How does a binder grip a stretch of protein where charged, greasy and polar groups sit side by side? This site on a DUF7793 domain-containing protein from Arenibacter centres on a strand that runs through lysine, tyrosine, isoleucine, glutamate and asparagine, with loop residues close by. A partner must accommodate both signs of charge and repay any hydrogen bonds to water that it displaces.

The target sequence is: MKKYIENNFASFKMDRGILHIAYKENLCLSLKAAKEVVSQRLKIQHGRAYPIVCDMRGIKDVTVDAKEYLVTEGSVLISALAMITKTPLSLLYTEIYTLETPPITIRRFTDESRALEFLRPFVELNDF

The starting binder is a 125-residue nanobody: DVQLVESGGGLVQPGGSLRLSCAASGRTSSIVATGWFRQAPGKAREFVVAIFSAGKIVDAVSLEGRFTISRDNAKNTVYLQINSLRPEDTAVYYCASATGVVDVDDDLRPQMDYWGQGTLVTVSS

The two are predicted to dock like this:
Amino acid sequence: MKKYIENNFASFKMDRGILHIAYKENLCLSLKAAKEVVSQRLKIQHGRAYPIVCDMRGIKDVTVDAKEYLVTEGSVLISALAMITKTPLSLLYTEIYTLETPPITIRRFTDESRALEFLRPFVELNDF
Amino acid sequence: DVQLVESGGGLVQPGGSLRLSCAASGRTSSIVATGWFRQAPGKAREFVVAIFSAGKIVDAVSLEGRFTISRDNAKNTVYLQINSLRPEDTAVYYCASATGVVDVDDDLRPQMDYWGQGTLVTVSS
Repeated sequence: MKKYIENNFASFKMDRGILHIAYKENLCLSLKAAKEVVSQRLKIQHGRAYPIVCDMRGIKDVTVDAKEYLVTEGSVLISALAMITKTPLSLLYTEIYTLETPPITIRRFTDESRALEFLRPFVELNDF
Repeated sequence: DVQLVESGGGLVQPGGSLRLSCAASGRTSSIVATGWFRQAPGKAREFVVAIFSAGKIVDAVSLEGRFTISRDNAKNTVYLQINSLRPEDTAVYYCASATGVVDVDDDLRPQMDYWGQGTLVTVSS
């Protein structure tokens, strides 16, 4: 059940119950881009909440309206979020999802395998 | 609008190798995937291999790894390396690109928005 989709801003892959989103390199994340990424995420989710690993290392900057969108409408159907960020510059990215984000469990990582280990307890199997 | 120009086709002997080039111009930043297709005489155009902007490579299972795609982003050029050439590899090879949402699980041909004119590869003694 691996599915891979890519648009101009990000790639999307469902793998073993975790939705993987990777932003493209050198991206300035505008409100338009944030809406297109969230729209594609919601299409893939088909109304179900998923744990999400989000690779944000390609993001250079995020507009104020994009931050506001992501923490409100843009956070629906996320059951847990692992953000992969670079070290010192990751402080910009952590301001997108703070303790004020809707009540979802959020953690930051610099390593993909640790991010996936964090998400493992949140994986839900599809009904049979 | 994107223009694609293939080059590097020609006559080659069985067992040989060939590198095709696909140079893109125009709105190249909108390209999400670039791929190679081929059409042998009397056959339908078939998928060979594609590379996505994010680096994912998808290839046709039947090609046994003899076809390798790569790209040079500085030159807006995608390459197809064809090794261990066989007579059945004789075809017109087309470069194609997609500029919207691309779903790997669907057929890639209908998802391609721009096509080159093709370059002929002939494998014969």

All the complexes here are computed models, and all the outcomes are predictions rather than measurements. Nanobody residues are numbered sequentially, without an antibody numbering scheme.

At the start, the binder's CDR3 loop lies along the target strand, with V102 and V104 making backbone-to-backbone hydrogen bonds to target E6 and Y4, respectively. CDR2 meets target Y4 and E6, while CDR1 covers target E6, N7 and N8. Each round alters the baseline, meaning the best design so far, and is judged against it.

Suppose someone claims that S29L, in the binder's CDR1, would impair predicted recognition of the target. Is that true? It is, and by a large margin. Binder S29 only grazes target N8, yet with leucine there the nanobody can no longer be placed reliably on the target. A bulky hydrocarbon may disturb the loop, but so faint a contact does not explain so large a loss. The starting design remains the baseline.

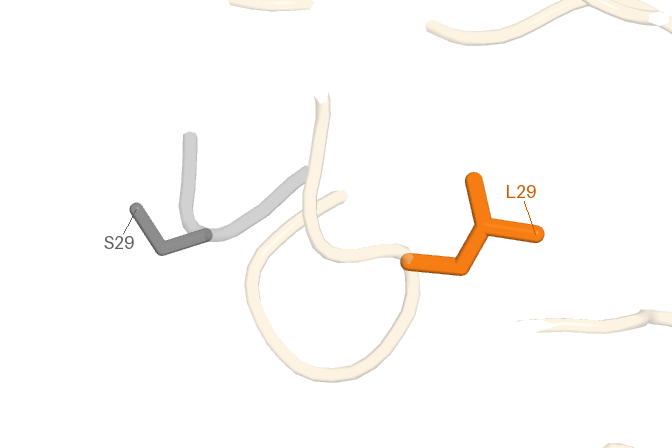
S29L is overlaid on the earlier pose with no target residue near enough to draw; close-ups show old side chains in gray, new ones in orange and target residues in blue. Only one of the repeated predictions is pictured each time, with dashes for its possible hydrogen bonds; the text counts only contacts that most of the models share.

Does the CDR2 pair F52H/S53D favour or disfavour binding in the model? It strongly disfavours predicted binding. In the baseline, binder F52 rests against target Y4 and E6, and binder S53 has a backbone hydrogen bond to E6. The variant has no dependable binding geometry. Trading a phenyl ring for the smaller, more polar histidine could weaken the packing, although this round alone cannot divide the blame. The pair is discarded.

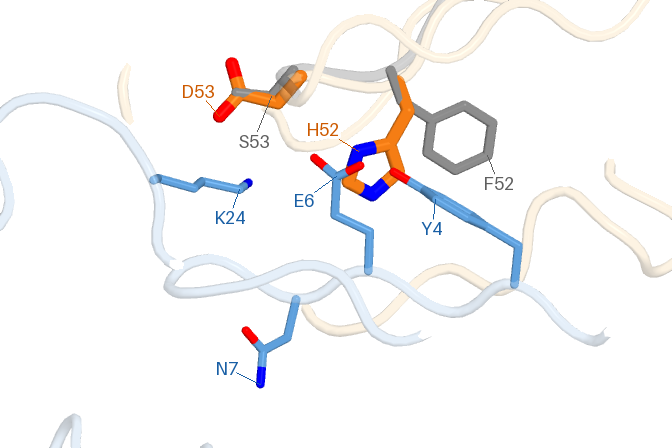
F52H/S53D is overlaid on the earlier pose beside target Y4, E6, N7 and K24.

Is predicted binding gained or reduced with S30T/D103L? It is greatly reduced, and the baseline stands. Binder S30 in CDR1 makes a backbone hydrogen bond to target N8, and binder D103 in CDR3 lies against target I5. After the mutations, the modelled complex is too uncertain to show either contact. Threonine adds a branch beside the backbone and leucine removes a charge, and either could contribute.

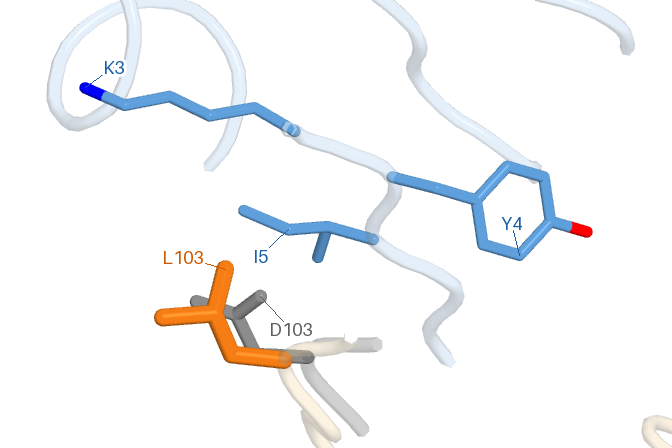
The D103L mutation of this pair is shown with target K3, Y4 and I5.

Is V32A/F52L likely to strengthen binding? No, binding is predicted to be much weaker. Binder V32 in CDR1 nestles against target E6, N7 and N8, while binder F52 covers target Y4 and E6. Both replacements remain hydrophobic but are smaller, and no convincing arrangement of the two proteins emerges. Filling the space may matter as much as being greasy, though neither mutation is tested alone. Both are dropped.

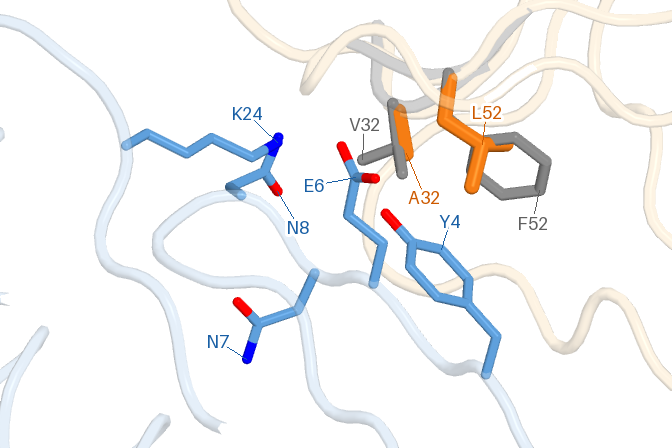
V32A/F52L is overlaid on the earlier pose with target Y4, E6, N7, N8 and K24.

We need a binder at least as good as the baseline. Does D103I clear that bar? No, it is predicted to fall far short, so aspartate stays. Isoleucine looks like a natural partner for target I5, which binder D103 touches, but this single mutation leaves the docking uncertain. Target K3 is also nearby, so a plausible inference is that a carboxylate suits these surroundings better than a hydrocarbon does.

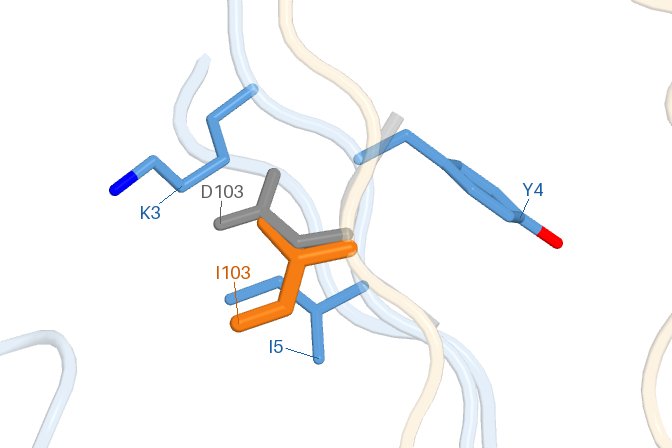
D103I is shown with target K3, Y4 and I5.

If we introduce S53D alone, should we expect the binder to improve? Yes, an improvement is expected. Binder D53 keeps the backbone hydrogen bond that serine makes to target E6 and adds a salt bridge to target K24. It also brings a negative charge close to E6, but the attraction to the lysine apparently outweighs that repulsion. The earlier loss with F52H/S53D now points toward the histidine, alone or in combination. S53D joins the baseline.

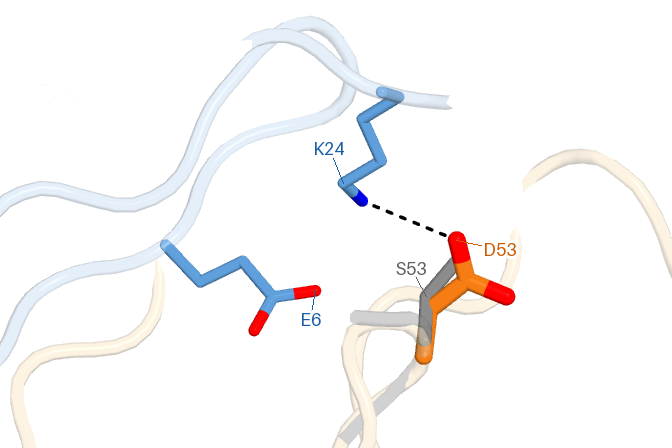
S53D is shown with target E6 and K24.

Is it true that D105S, in CDR3, would impair modelled recognition? No, predicted recognition stays about steady. Binder D105 leans against target K3, whereas the shorter serine only brushes it. Losing both the charge and most of that contact costs little, which suggests that an acid beside a lysine is not automatically an important pairing. With no clear gain, the baseline keeps D105.

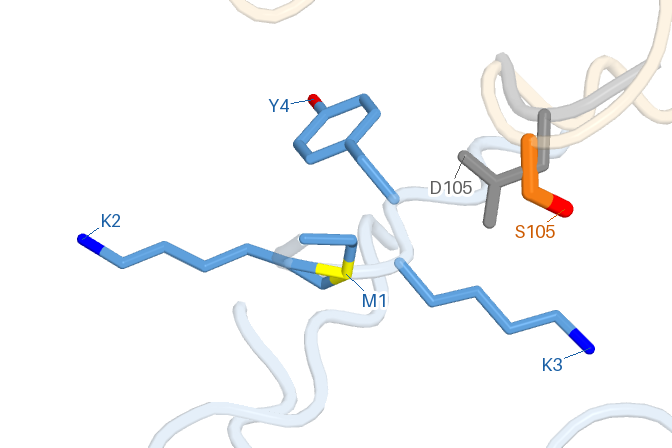
D105S is shown with target M1, K2, K3 and Y4.

Would you expect K56V, in CDR2, to favour or disfavour binding? It heavily disfavours binding in the prediction, and lysine is retained. Binder K56 lies against target Y4, and valine still touches that ring, so the contacts alone do not account for the drop. The long, flexible lysine may cover the tyrosine better, or its positive charge may help in a way that valine cannot.

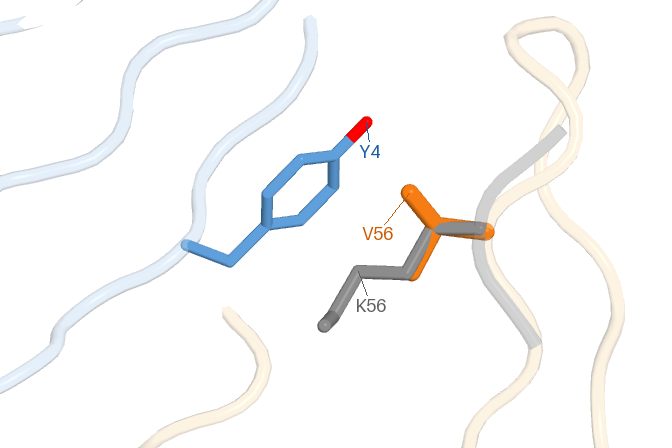
K56V is shown with target Y4.

With F52H/D103F, is computed binding gained or reduced? It is sharply reduced, and the baseline is unchanged. Binder F52 sits against target Y4 and E6, and in this baseline binder D103 forms a salt bridge with target K3 as well as touching I5. Phenylalanine cannot make that ionic pair, and the variant finds no trustworthy placement. Both positions have featured in earlier losses, but their shares in this one cannot be separated.

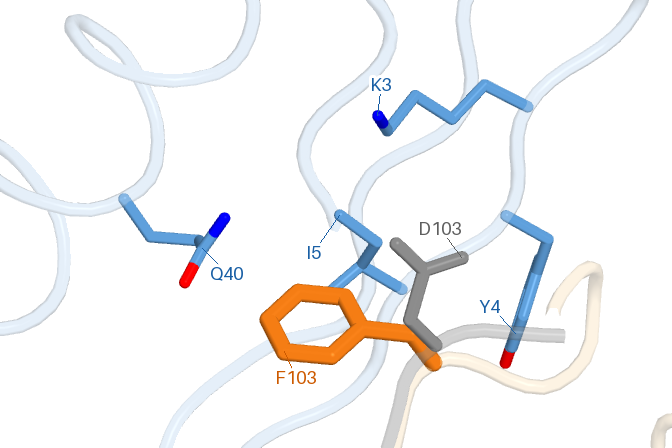
The D103F mutation of this pair is overlaid on the earlier pose with target K3, Y4, I5 and Q40.

Is V32L likely to tighten binding? No, it is predicted to weaken it severely. Leucine is just one carbon larger than valine, but it branches farther from the backbone, and the fit of binder V32 against target E6, N7 and N8 gives way to an unresolved complex. This suggests a space suited to valine's shape, consistent with the loss when alanine is tried as part of a pair. V32 stays.

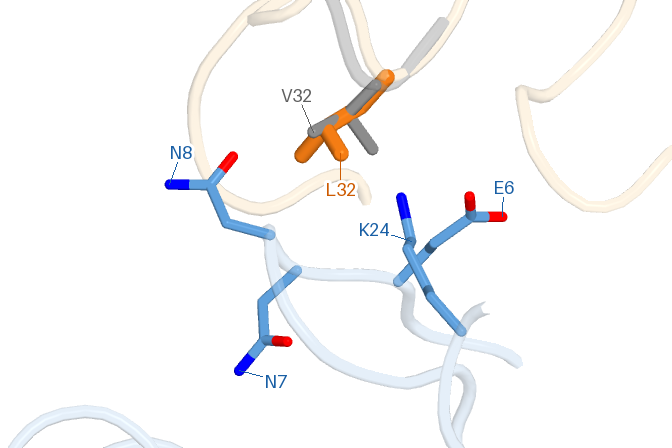
V32L is shown with target E6, N7, N8 and K24.

Does V102Y, in CDR3, at least match the baseline? No, its predicted binding falls well below, and it is set aside. Binder V102 pairs its backbone with that of target E6. Tyrosine has the same backbone groups, yet the model no longer settles on a credible interface. A large ring may keep the two chains from lining up, which is one way for a side chain to control a hydrogen bond it takes no part in.

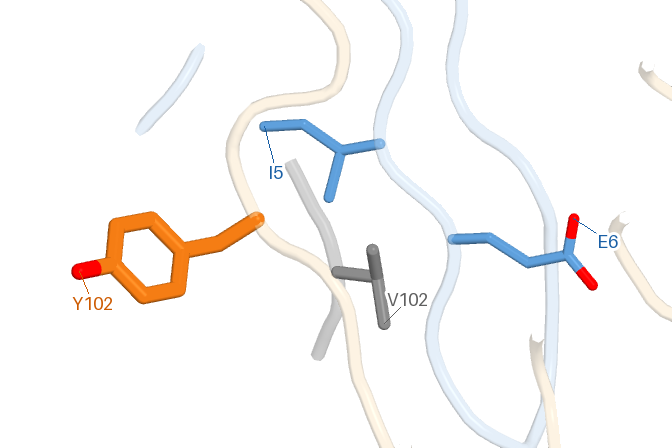
V102Y is overlaid on the earlier pose with target I5 and E6.

Should we expect a better binder if we introduce A98G/P110D in CDR3? Yes, predicted binding improves, and both mutations enter the baseline. Neither position holds a lasting contact with the target before or after, although binder D53 now also presses against target K24. Introducing glycine and removing proline both give a backbone more freedom, so the loop may settle more comfortably. That indirect effect is an inference, and neither mutation can be credited alone.

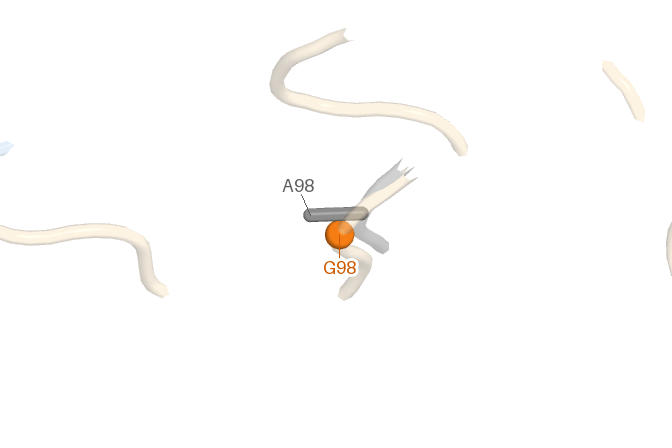
The A98G mutation of this pair is shown, with no target residue close enough to draw.

Consider the statement that D107P would impair predicted recognition. Does it hold? It does not, since computed recognition is about the same. This CDR3 position has no persistent contact with the target as either aspartate or proline. The loop seems to tolerate both the lost charge and the tighter backbone restraint here, without profiting from them. The baseline keeps D107.

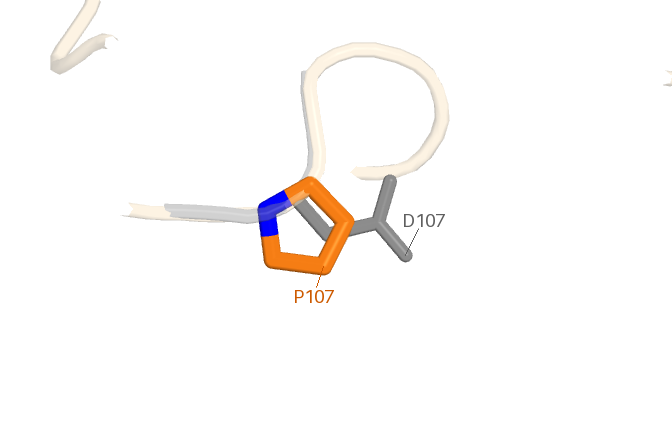
D107P is shown, with no target residue within drawing range.

Does D103L on its own favour or disfavour modelled binding? It disfavours it, so D103 remains. Leucine touches target I5 just as aspartate does, but the contact between binder D105 and target K3 disappears. Leucine also cannot offer K3 the salt bridge seen in an earlier baseline. Every variant with a hydrophobic residue at binder position 103 has fared worse, supporting the inference that the acid does something packing cannot replace.

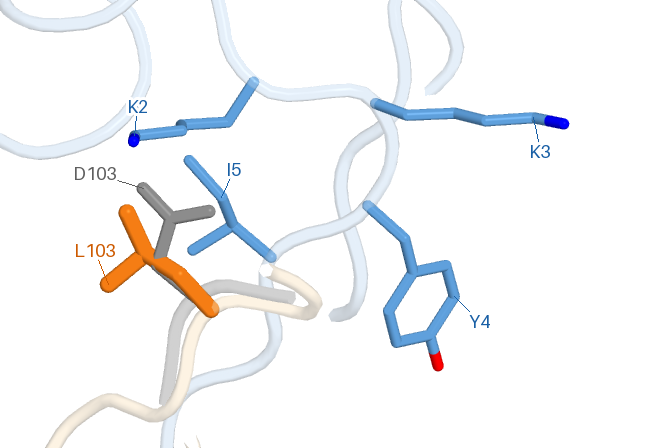
D103L is shown with target K2, K3, Y4 and I5.

Is predicted binding gained or reduced with V104A? It is gained, and V104A is carried forward. Alanine at this CDR3 position preserves both the backbone pairing with target Y4 and the packing against it. Next door, binder D105 gives up its contact with target K3 and forms a hydrogen bond to the backbone of Y4. The smaller side chain may give the loop room to adopt this arrangement.

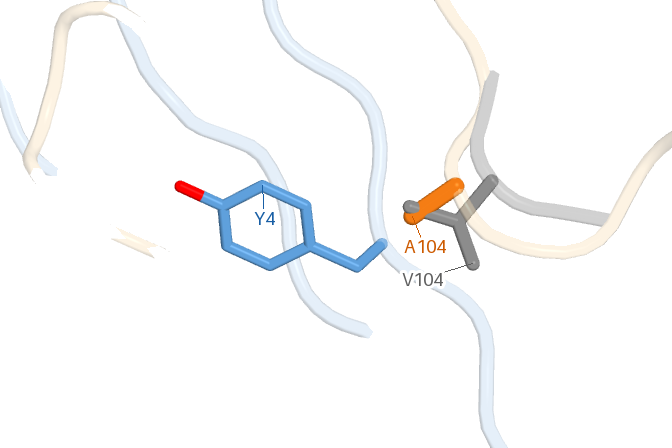
V104A is shown with target Y4.

Is S29F likely to strengthen binding? No, it is predicted to be roughly neutral, and serine stays. Phenylalanine in CDR1 only skims target N8, as serine does, so the ring gains no useful contact. Its tolerance also shows that bulk alone is a poor explanation for the loss with S29L. Side-chain shape or the changed baseline could matter, but the contacts do not settle it.

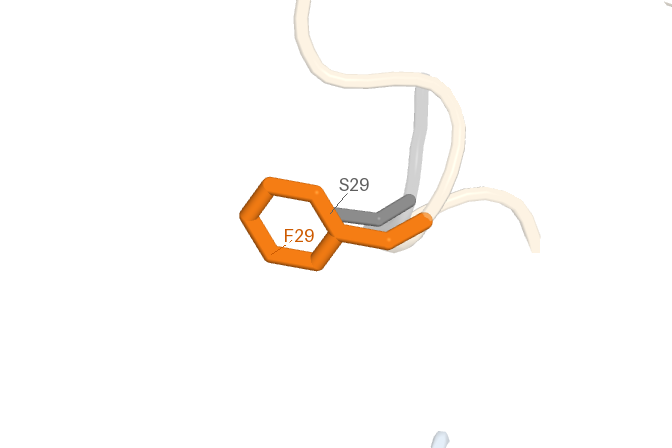
S29F is shown, with no target residue near enough to appear.

The best design overall carries S53D/A98G/V104A/P110D. It is predicted to bind far better than the starting nanobody, and its interface is modelled with confidence.

Its sequence is: DVQLVESGGGLVQPGGSLRLSCAASGRTSSIVATGWFRQAPGKAREFVVAIFDAGKIVDAVSLEGRFTISRDNAKNTVYLQINSLRPEDTAVYYCASGTGVVDADDDLRDQMDYWGQGTLVTVSS

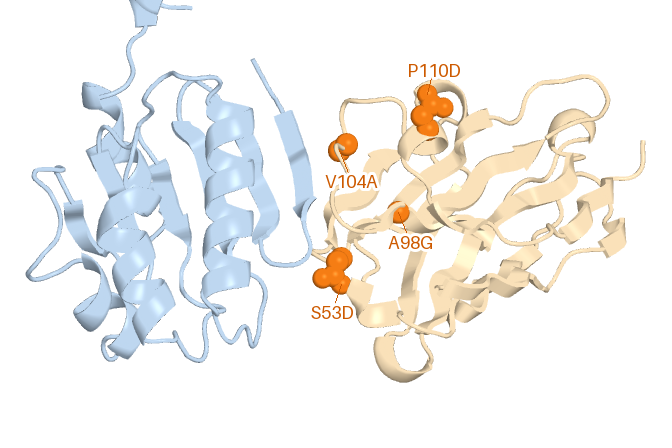
The whole final complex shows the target in pale blue and the binder in pale orange, with side chains that differ from the start as orange spheres.

What, then, does this target want from a binder? The predictions favour a CDR3 that pairs its backbone with target E6 and Y4 through compact residues, valine at binder position 102 and alanine at 104. Binder D105 adds a hydrogen bond to the Y4 backbone, although serine is tolerated there before that bond forms. They also favour acids facing the target's lysines, with binder D53 bridging to K24 despite the nearby E6, and binder D103 reaching K3 while resting on I5.

Around this core, the favoured design keeps binder V32 fitted against target E6, N7 and N8, the aromatic binder F52 over target Y4 and E6, and the long binder K56 alongside Y4. Binder S30 and A54 supply backbone hydrogen bonds to target N8 and E6, respectively, and the binder's G98 and D110, tested only together, appear to help from outside the interface.

The predictions argue against a hydrophobic residue at binder position 103, a large ring at 102, valine at 56 and leucine at 29 or 32. Replacing binder F52 also looks risky, though that evidence comes only from paired mutations.